# Minibinder variants against a bacterial reverse transcriptase

Target, from a bacterial RNA-directed DNA polymerase (reverse transcriptase): MTKLGLTLNEAKTSLKATRTERFDFLGYTFGPHRYRKEGHWYLGASPSKKSVQLMKAKIGDLLVSGNKEPWPEVRDRLNRLLRGWSGYFGYGSRLPAYRAVDNHVYDRVRAFLCKRHKVQGHGTYRFSDEKVFGELGVLRLRRVHIGPPPWASR

Starting binder, 70 residues: SAEEIEAKIKKVEAREFKIEALYRRRKALLEASESSKDKARLRREMARLSRRFFRALKLLHAYEGELERQ

The target site centers on strands carrying F23, D24, F25, Y28, F30, W41, Y42, L43 and A45. Loops add L26, Y35, R36, H40, G90, Y91, G92 and W151, and helices supply S14, L15, T18, Y88 and R94.

All structures and binding effects here are computed, not measured. Each variant is built on the current lead and compared with it. The first lead is the starting binder, a two-helix design that cannot be reliably placed on the target.

## 1. R24->K and H61->V

Binder R24 sits in helix 1 and H61 in helix 2, and neither has contacts that can be assigned yet. The double variant's predicted binding is on par with that of the current lead, so neither mutation is kept. K24 grazes target D24 and F25, while V61 rests against target Y91. Their separate effects are unknown.

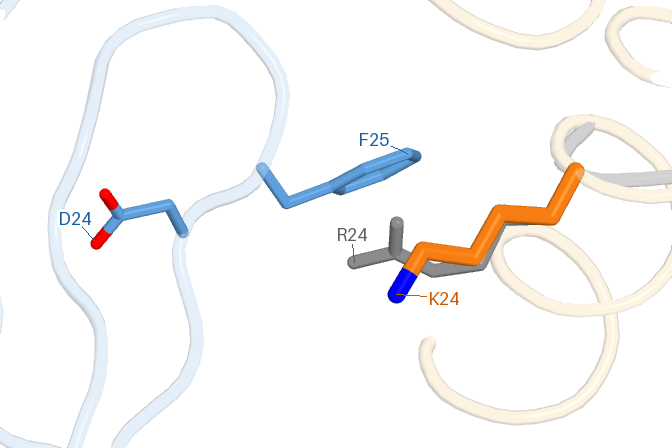
R24->K near target D24 and F25, with the old binder overlaid on the new pose, the old side chain gray, the new one orange and target residues blue. These views use one predicted model apiece and draw its polar contacts as dashes; the text follows the consensus of the predictions, so the two can differ.

## 2. E20->M

This mutation replaces a helix 1 glutamate, also without assignable contacts, with a flexible nonpolar side chain. Taken on its own, E20->M appears to favor binding in the model, and the variant becomes the current lead. M20 lies against target F23 and F25, whose rings probably suit methionine better than a carboxylate that is costly to remove from water.

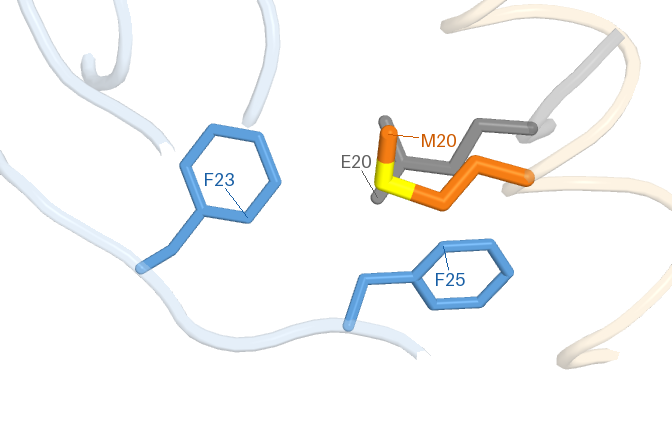
E20->M with target F23 and F25.

## 3. F17->Y and R69->N

Binder F17 in helix 1 touches target L15, T18, F23 and L43, while R69, at the end of helix 2, has no lasting partner. With both mutations, the binder likely ranks below the current lead in predicted binding. Y17 trades target F23 for R19, and N69 stays out of contact. Losing the aromatic partner may matter, but this pair cannot show which mutation is responsible.

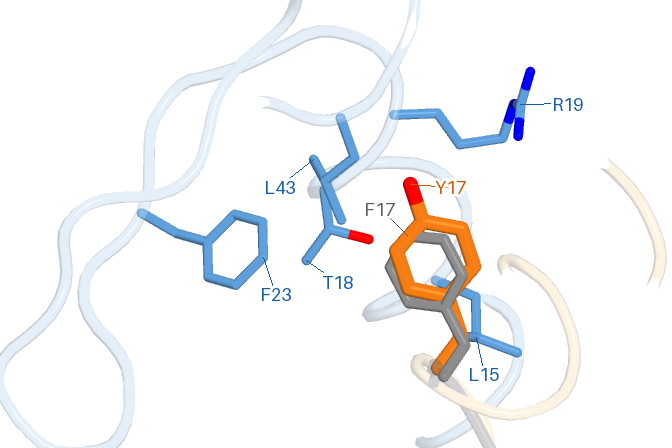
F17->Y with target L15, T18, R19, F23 and L43.

## 4. E6->V

Binder E6, early in helix 1, lies near another negative charge, target E38. The binder bearing E6->V is predicted to stick about as well as the current lead, which stays in place. V6 meets target H40 and the binder shifts. Relieving the apparent repulsion brings no evident net gain.

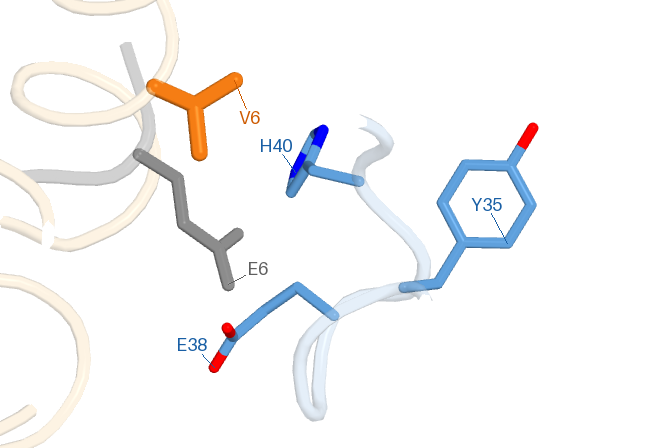
E6->V with target Y35, E38 and H40.

## 5. R24->A

In the current lead, R24 hydrogen-bonds to the backbone of target D24 and leans on target F25. The predicted call for R24->A is sharply reduced binding. The binder no longer has a reliable placement. Alanine lacks both the reach and the hydrogen-bond donors of arginine, which suggests that R24 helps anchor helix 1 to this strand.

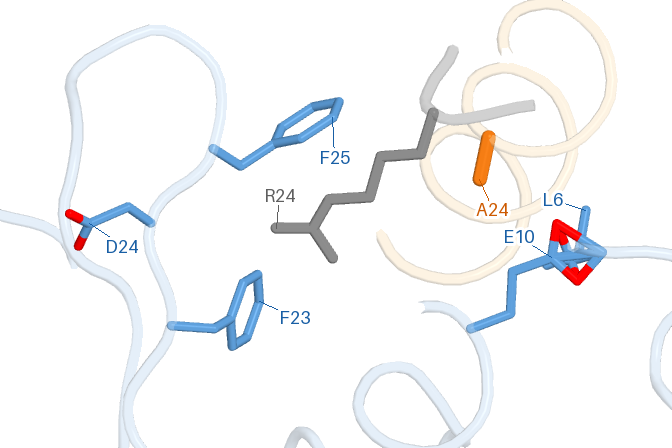
R24->A with target L6, E10, F23, D24 and F25.

## 6. L57->V

Binder L57 in helix 2 rests on target Y91. Applied to this binder, L57->V yields looser predicted binding. V57 still reaches Y91, but the pose moves: binder S50 gains target L26, and binder F54 loses target Y88. The shorter, beta-branched valine may alter how the helix seats, and it is also generally less favorable in helices than leucine.

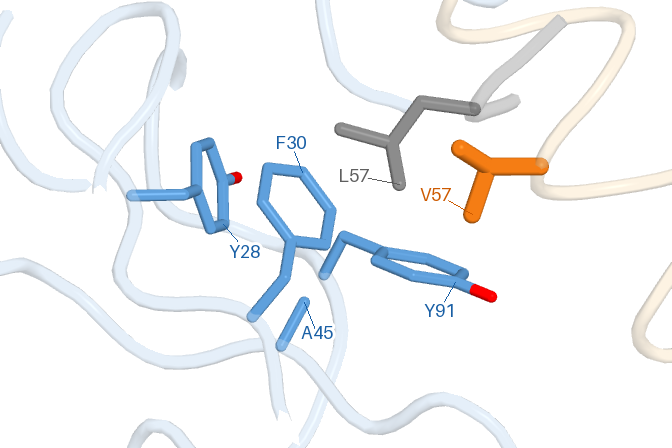
L57->V with target Y28, F30, A45 and Y91.

## 7. F53->D

Binder F53 in helix 2 nestles among target F25, L26 and F30. The F53->D variant's computed binding is far weaker than that of the current lead. No dependable pose remains. The likely reason is that aspartate removes a broad nonpolar surface and offers a charge to a hydrophobic patch.

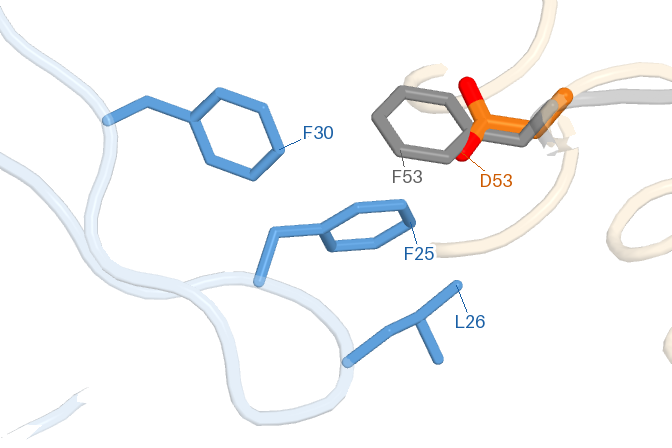
F53->D overlaid on the earlier design's pose, with target F25, L26 and F30.

## 8. E64->Q

Binder E64 in helix 2 lies against target Y42, and glutamine keeps its shape without the charge. By itself, E64->Q appears to disfavor modelled binding. Q64 retains Y42, and binder F17 adds target S14. These contacts do not explain the decline.

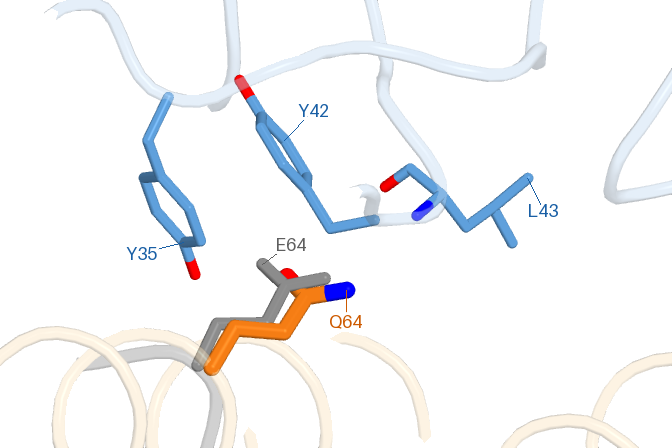
E64->Q with target Y35, Y42 and L43, the old binder overlaid on the new pose.

## 9. A28->L

Binder A28 in helix 1 makes no persistent contact with the target. With A28->L, the binder is predicted to rank below the current lead. Leucine finds no partner either, so the added hydrophobic bulk supplies no new packing. Why it does harm is unclear from the contacts.

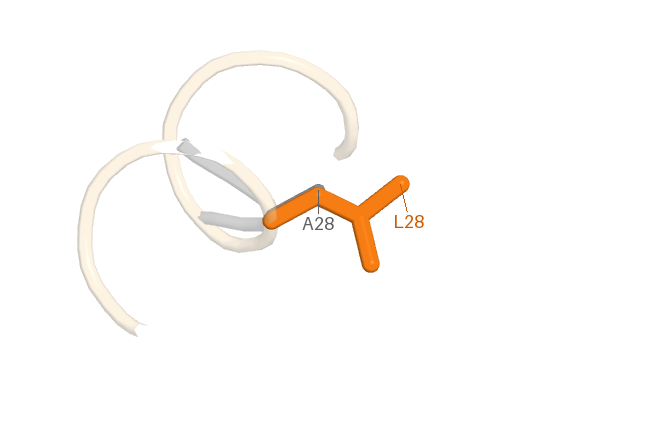
A28->L, with the old binder overlaid on the new pose and no target residue near enough to draw.

## 10. E64->L

Binder E64, still against target Y42, now becomes leucine. The binder bearing E64->L is expected to stick far better than the current lead and replaces it, carrying E20->M along. L64 keeps the Y42 contact as the pose adjusts, bringing binder E13 against Y42 too and binder H61 against target G92. Since glutamine fares worse than glutamate here, removing the charge seems insufficient. The tyrosine ring probably favors a nonpolar neighbor.

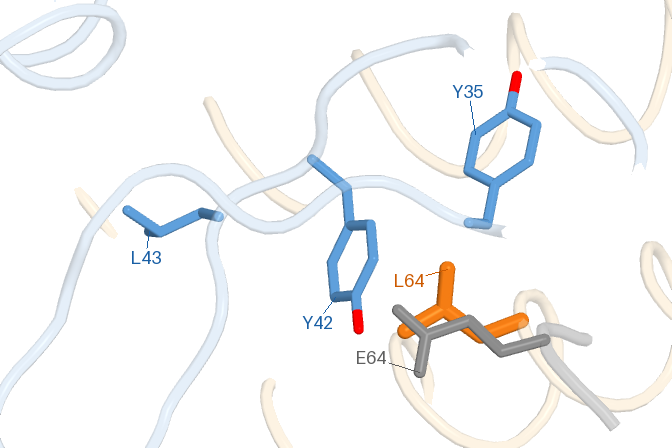
E64->L with target Y35, Y42 and L43.

## 11. L60->H

Binder L60 in helix 2 only brushes target L43. For L60->H, the prediction is a large loss of binding. H60 contacts target Y42 in a shifted pose. Binder E13 loses target Y42 and L43, including a hydrogen bond to the L43 backbone, and moves to target W41, while binder F17 picks up target R19 and W41. The cost may come from this displacement of helix 1.

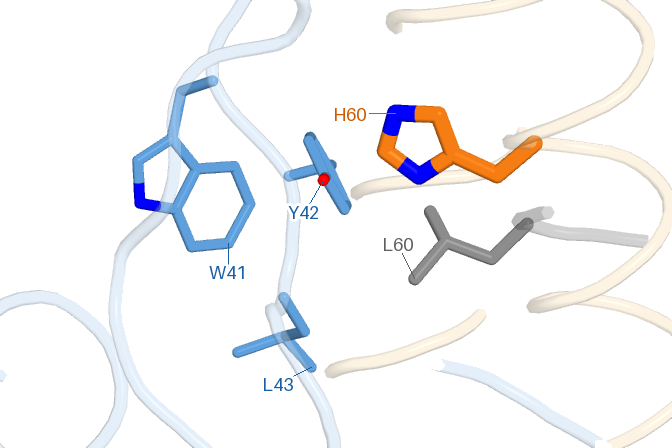
L60->H with target W41, Y42 and L43.

## 12. S50->M

Binder S50 in helix 2 makes glancing contact with target L26. Introducing S50->M yields a much looser binder in the model. Methionine reaches target F30, but the binder moves. Its E13 leaves target Y42 and forms a salt bridge with target R19, and its H61 loses both packing and a backbone hydrogen bond at target G92. The larger side chain plausibly levers the binder out of a better arrangement.

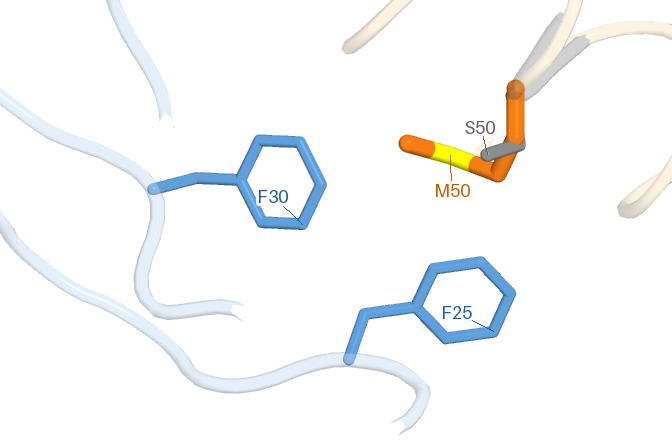
S50->M with target F25 and F30, the old binder overlaid on the new pose.

## 13. L67->Q

Binder L67, late in helix 2, sits against target Y35. Predicted binding of the L67->Q variant is far weaker than that of the current lead. Q67 hydrogen-bonds to target R34 instead, and the pose changes. Binder E13 gives up target Y42 and L43 for a salt bridge with target R19, while binder F54 gains target W151. The new interactions apparently cannot replace the leucine's packing and the hold on the strand.

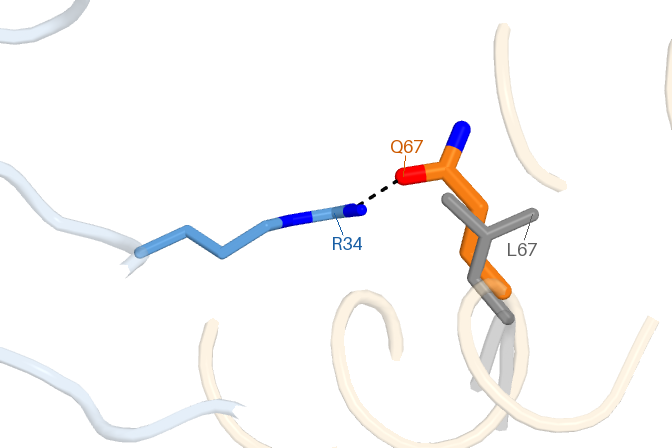
L67->Q with target R34, the old binder overlaid on the new pose.

## 14. E16->M and L60->H

Binder E16 in helix 1 and L60 in helix 2 each just skim target L43. Taken together, the mutations appear to favor predicted binding, and both enter the current lead. M16 and H60 now both press against L43. Target Y42 gains a hydrogen bond from binder E6 and contacts with binder I9 and L67, though binder H61 loses packing against target G92 and W151.

L60->H alone is strongly unfavorable, so adding M16 more than offsets that loss, perhaps by helping to enclose L43. E16->M is not tested alone, which leaves open whether histidine improves on leucine beside it.

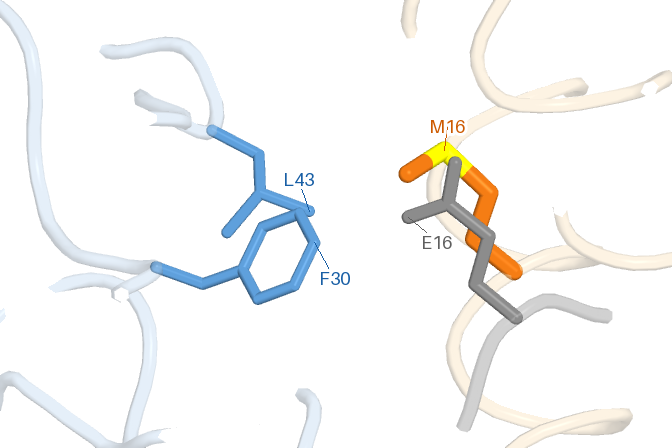
E16->M with target F30 and L43.

## 15. F17->Y

Binder F17 now touches target S14, T18, F23 and L43. With F17->Y, the binder likely ranks alongside the current lead in computed binding, and phenylalanine stays. Y17 loses S14 and T18 but keeps F23 and L43, suggesting that these hydrophobic partners matter more.

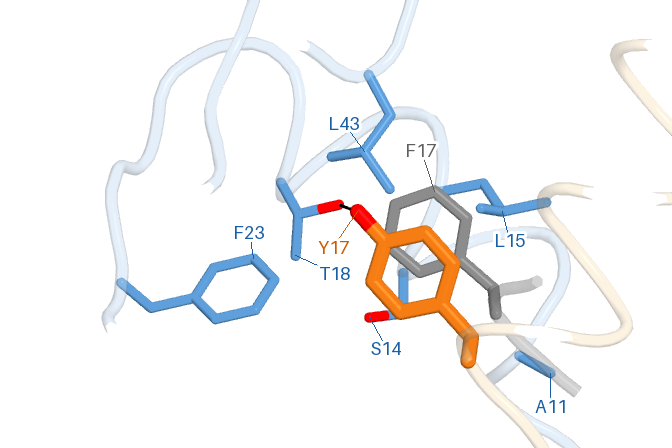
F17->Y with target A11, S14, L15, T18, F23 and L43.

## 16. H60->I

Binder H60 lies against target L43. The binder bearing H60->I is predicted to stick far worse than the current lead. I60 holds no consistent target contact, and the pose shifts. Binder E6 and I9 lose target Y42, while binder H61 loses its bond to the target G92 backbone and meets target W151. Shape seems to count for more than hydrophobicity here, with branched isoleucine fitting less well than the flat ring.

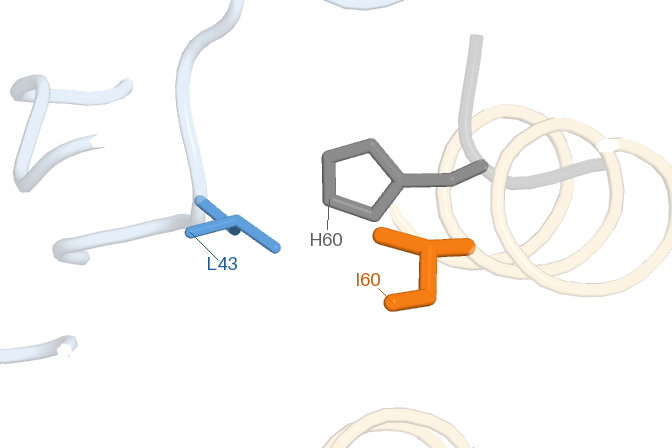
H60->I with target L43.

## 17. F17->Y and H60->K

Binder F17 contacts target S14, T18, F23 and L43, and binder H60 shares L43. The predicted call for this pair is greatly reduced binding. K60 hydrogen-bonds to the L43 backbone, and Y17 touches only target R19 and L43. In the altered pose, binder E6 moves to target H40, E6 and I9 lose target Y42, and binder L57 loses target Y28. Because F17->Y alone is neutral on this lead, lysine is the likely cause, alone or in combination with the tyrosine.

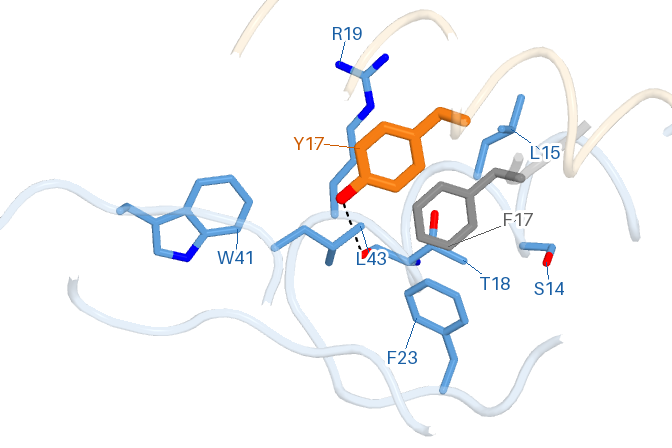
F17->Y with target S14, L15, T18, R19, F23, W41 and L43.

## The best design and what the target favors

Variant 14 is the best overall. It carries E16->M, E20->M, L60->H and E64->L, has a confidently modelled interface, and is predicted to bind far better than the start.

Final sequence: SAEEIEAKIKKVEARMFKIMALYRRRKALLEASESSKDKARLRREMARLSRRFFRALKLHHAYLGELERQ

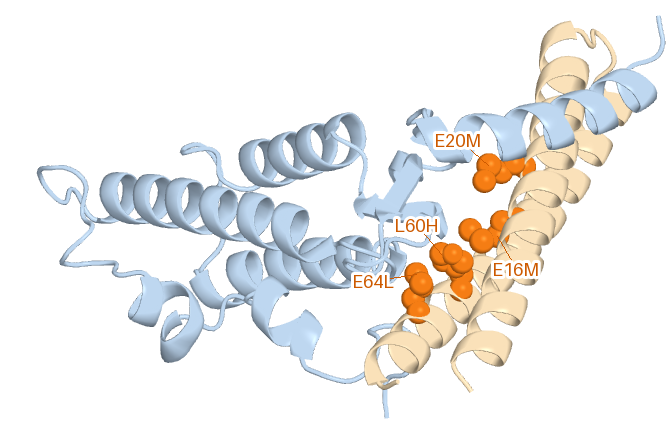
The final complex, with the target pale blue, the binder pale orange and side chains that differ from the start as orange spheres.

The predictions favor nonpolar side chains over the target's aromatic surface. Binder M20 covers target F23 and F25, the ring of binder F53 meets target F25, L26 and F30, and an aromatic residue at binder position 17 spans target F23 and L43. Leucine is the best residue tried at binder positions 57, 64 and 67, which face target Y28 and Y91, Y42, and Y35 and Y42, respectively. Around target L43, the favored arrangement is binder M16 together with H60.

The favored design also hydrogen-bonds to the target backbone, from binder K10, E13 and H61 to target W41, L43 and G92, respectively. Binder R24, lying along target F25, is strongly preferred to alanine.

The predictions argue against aspartate at binder position 53, glutamate at 20, glutamate or glutamine at 64, and glutamine at 67. They also disfavor valine at 57, extra bulk at 28 or 50, and, at 60, isoleucine, lysine or histidine without M16. A new hydrogen bond or salt bridge tends not to pay when it comes with a shift away from target Y42 and L43.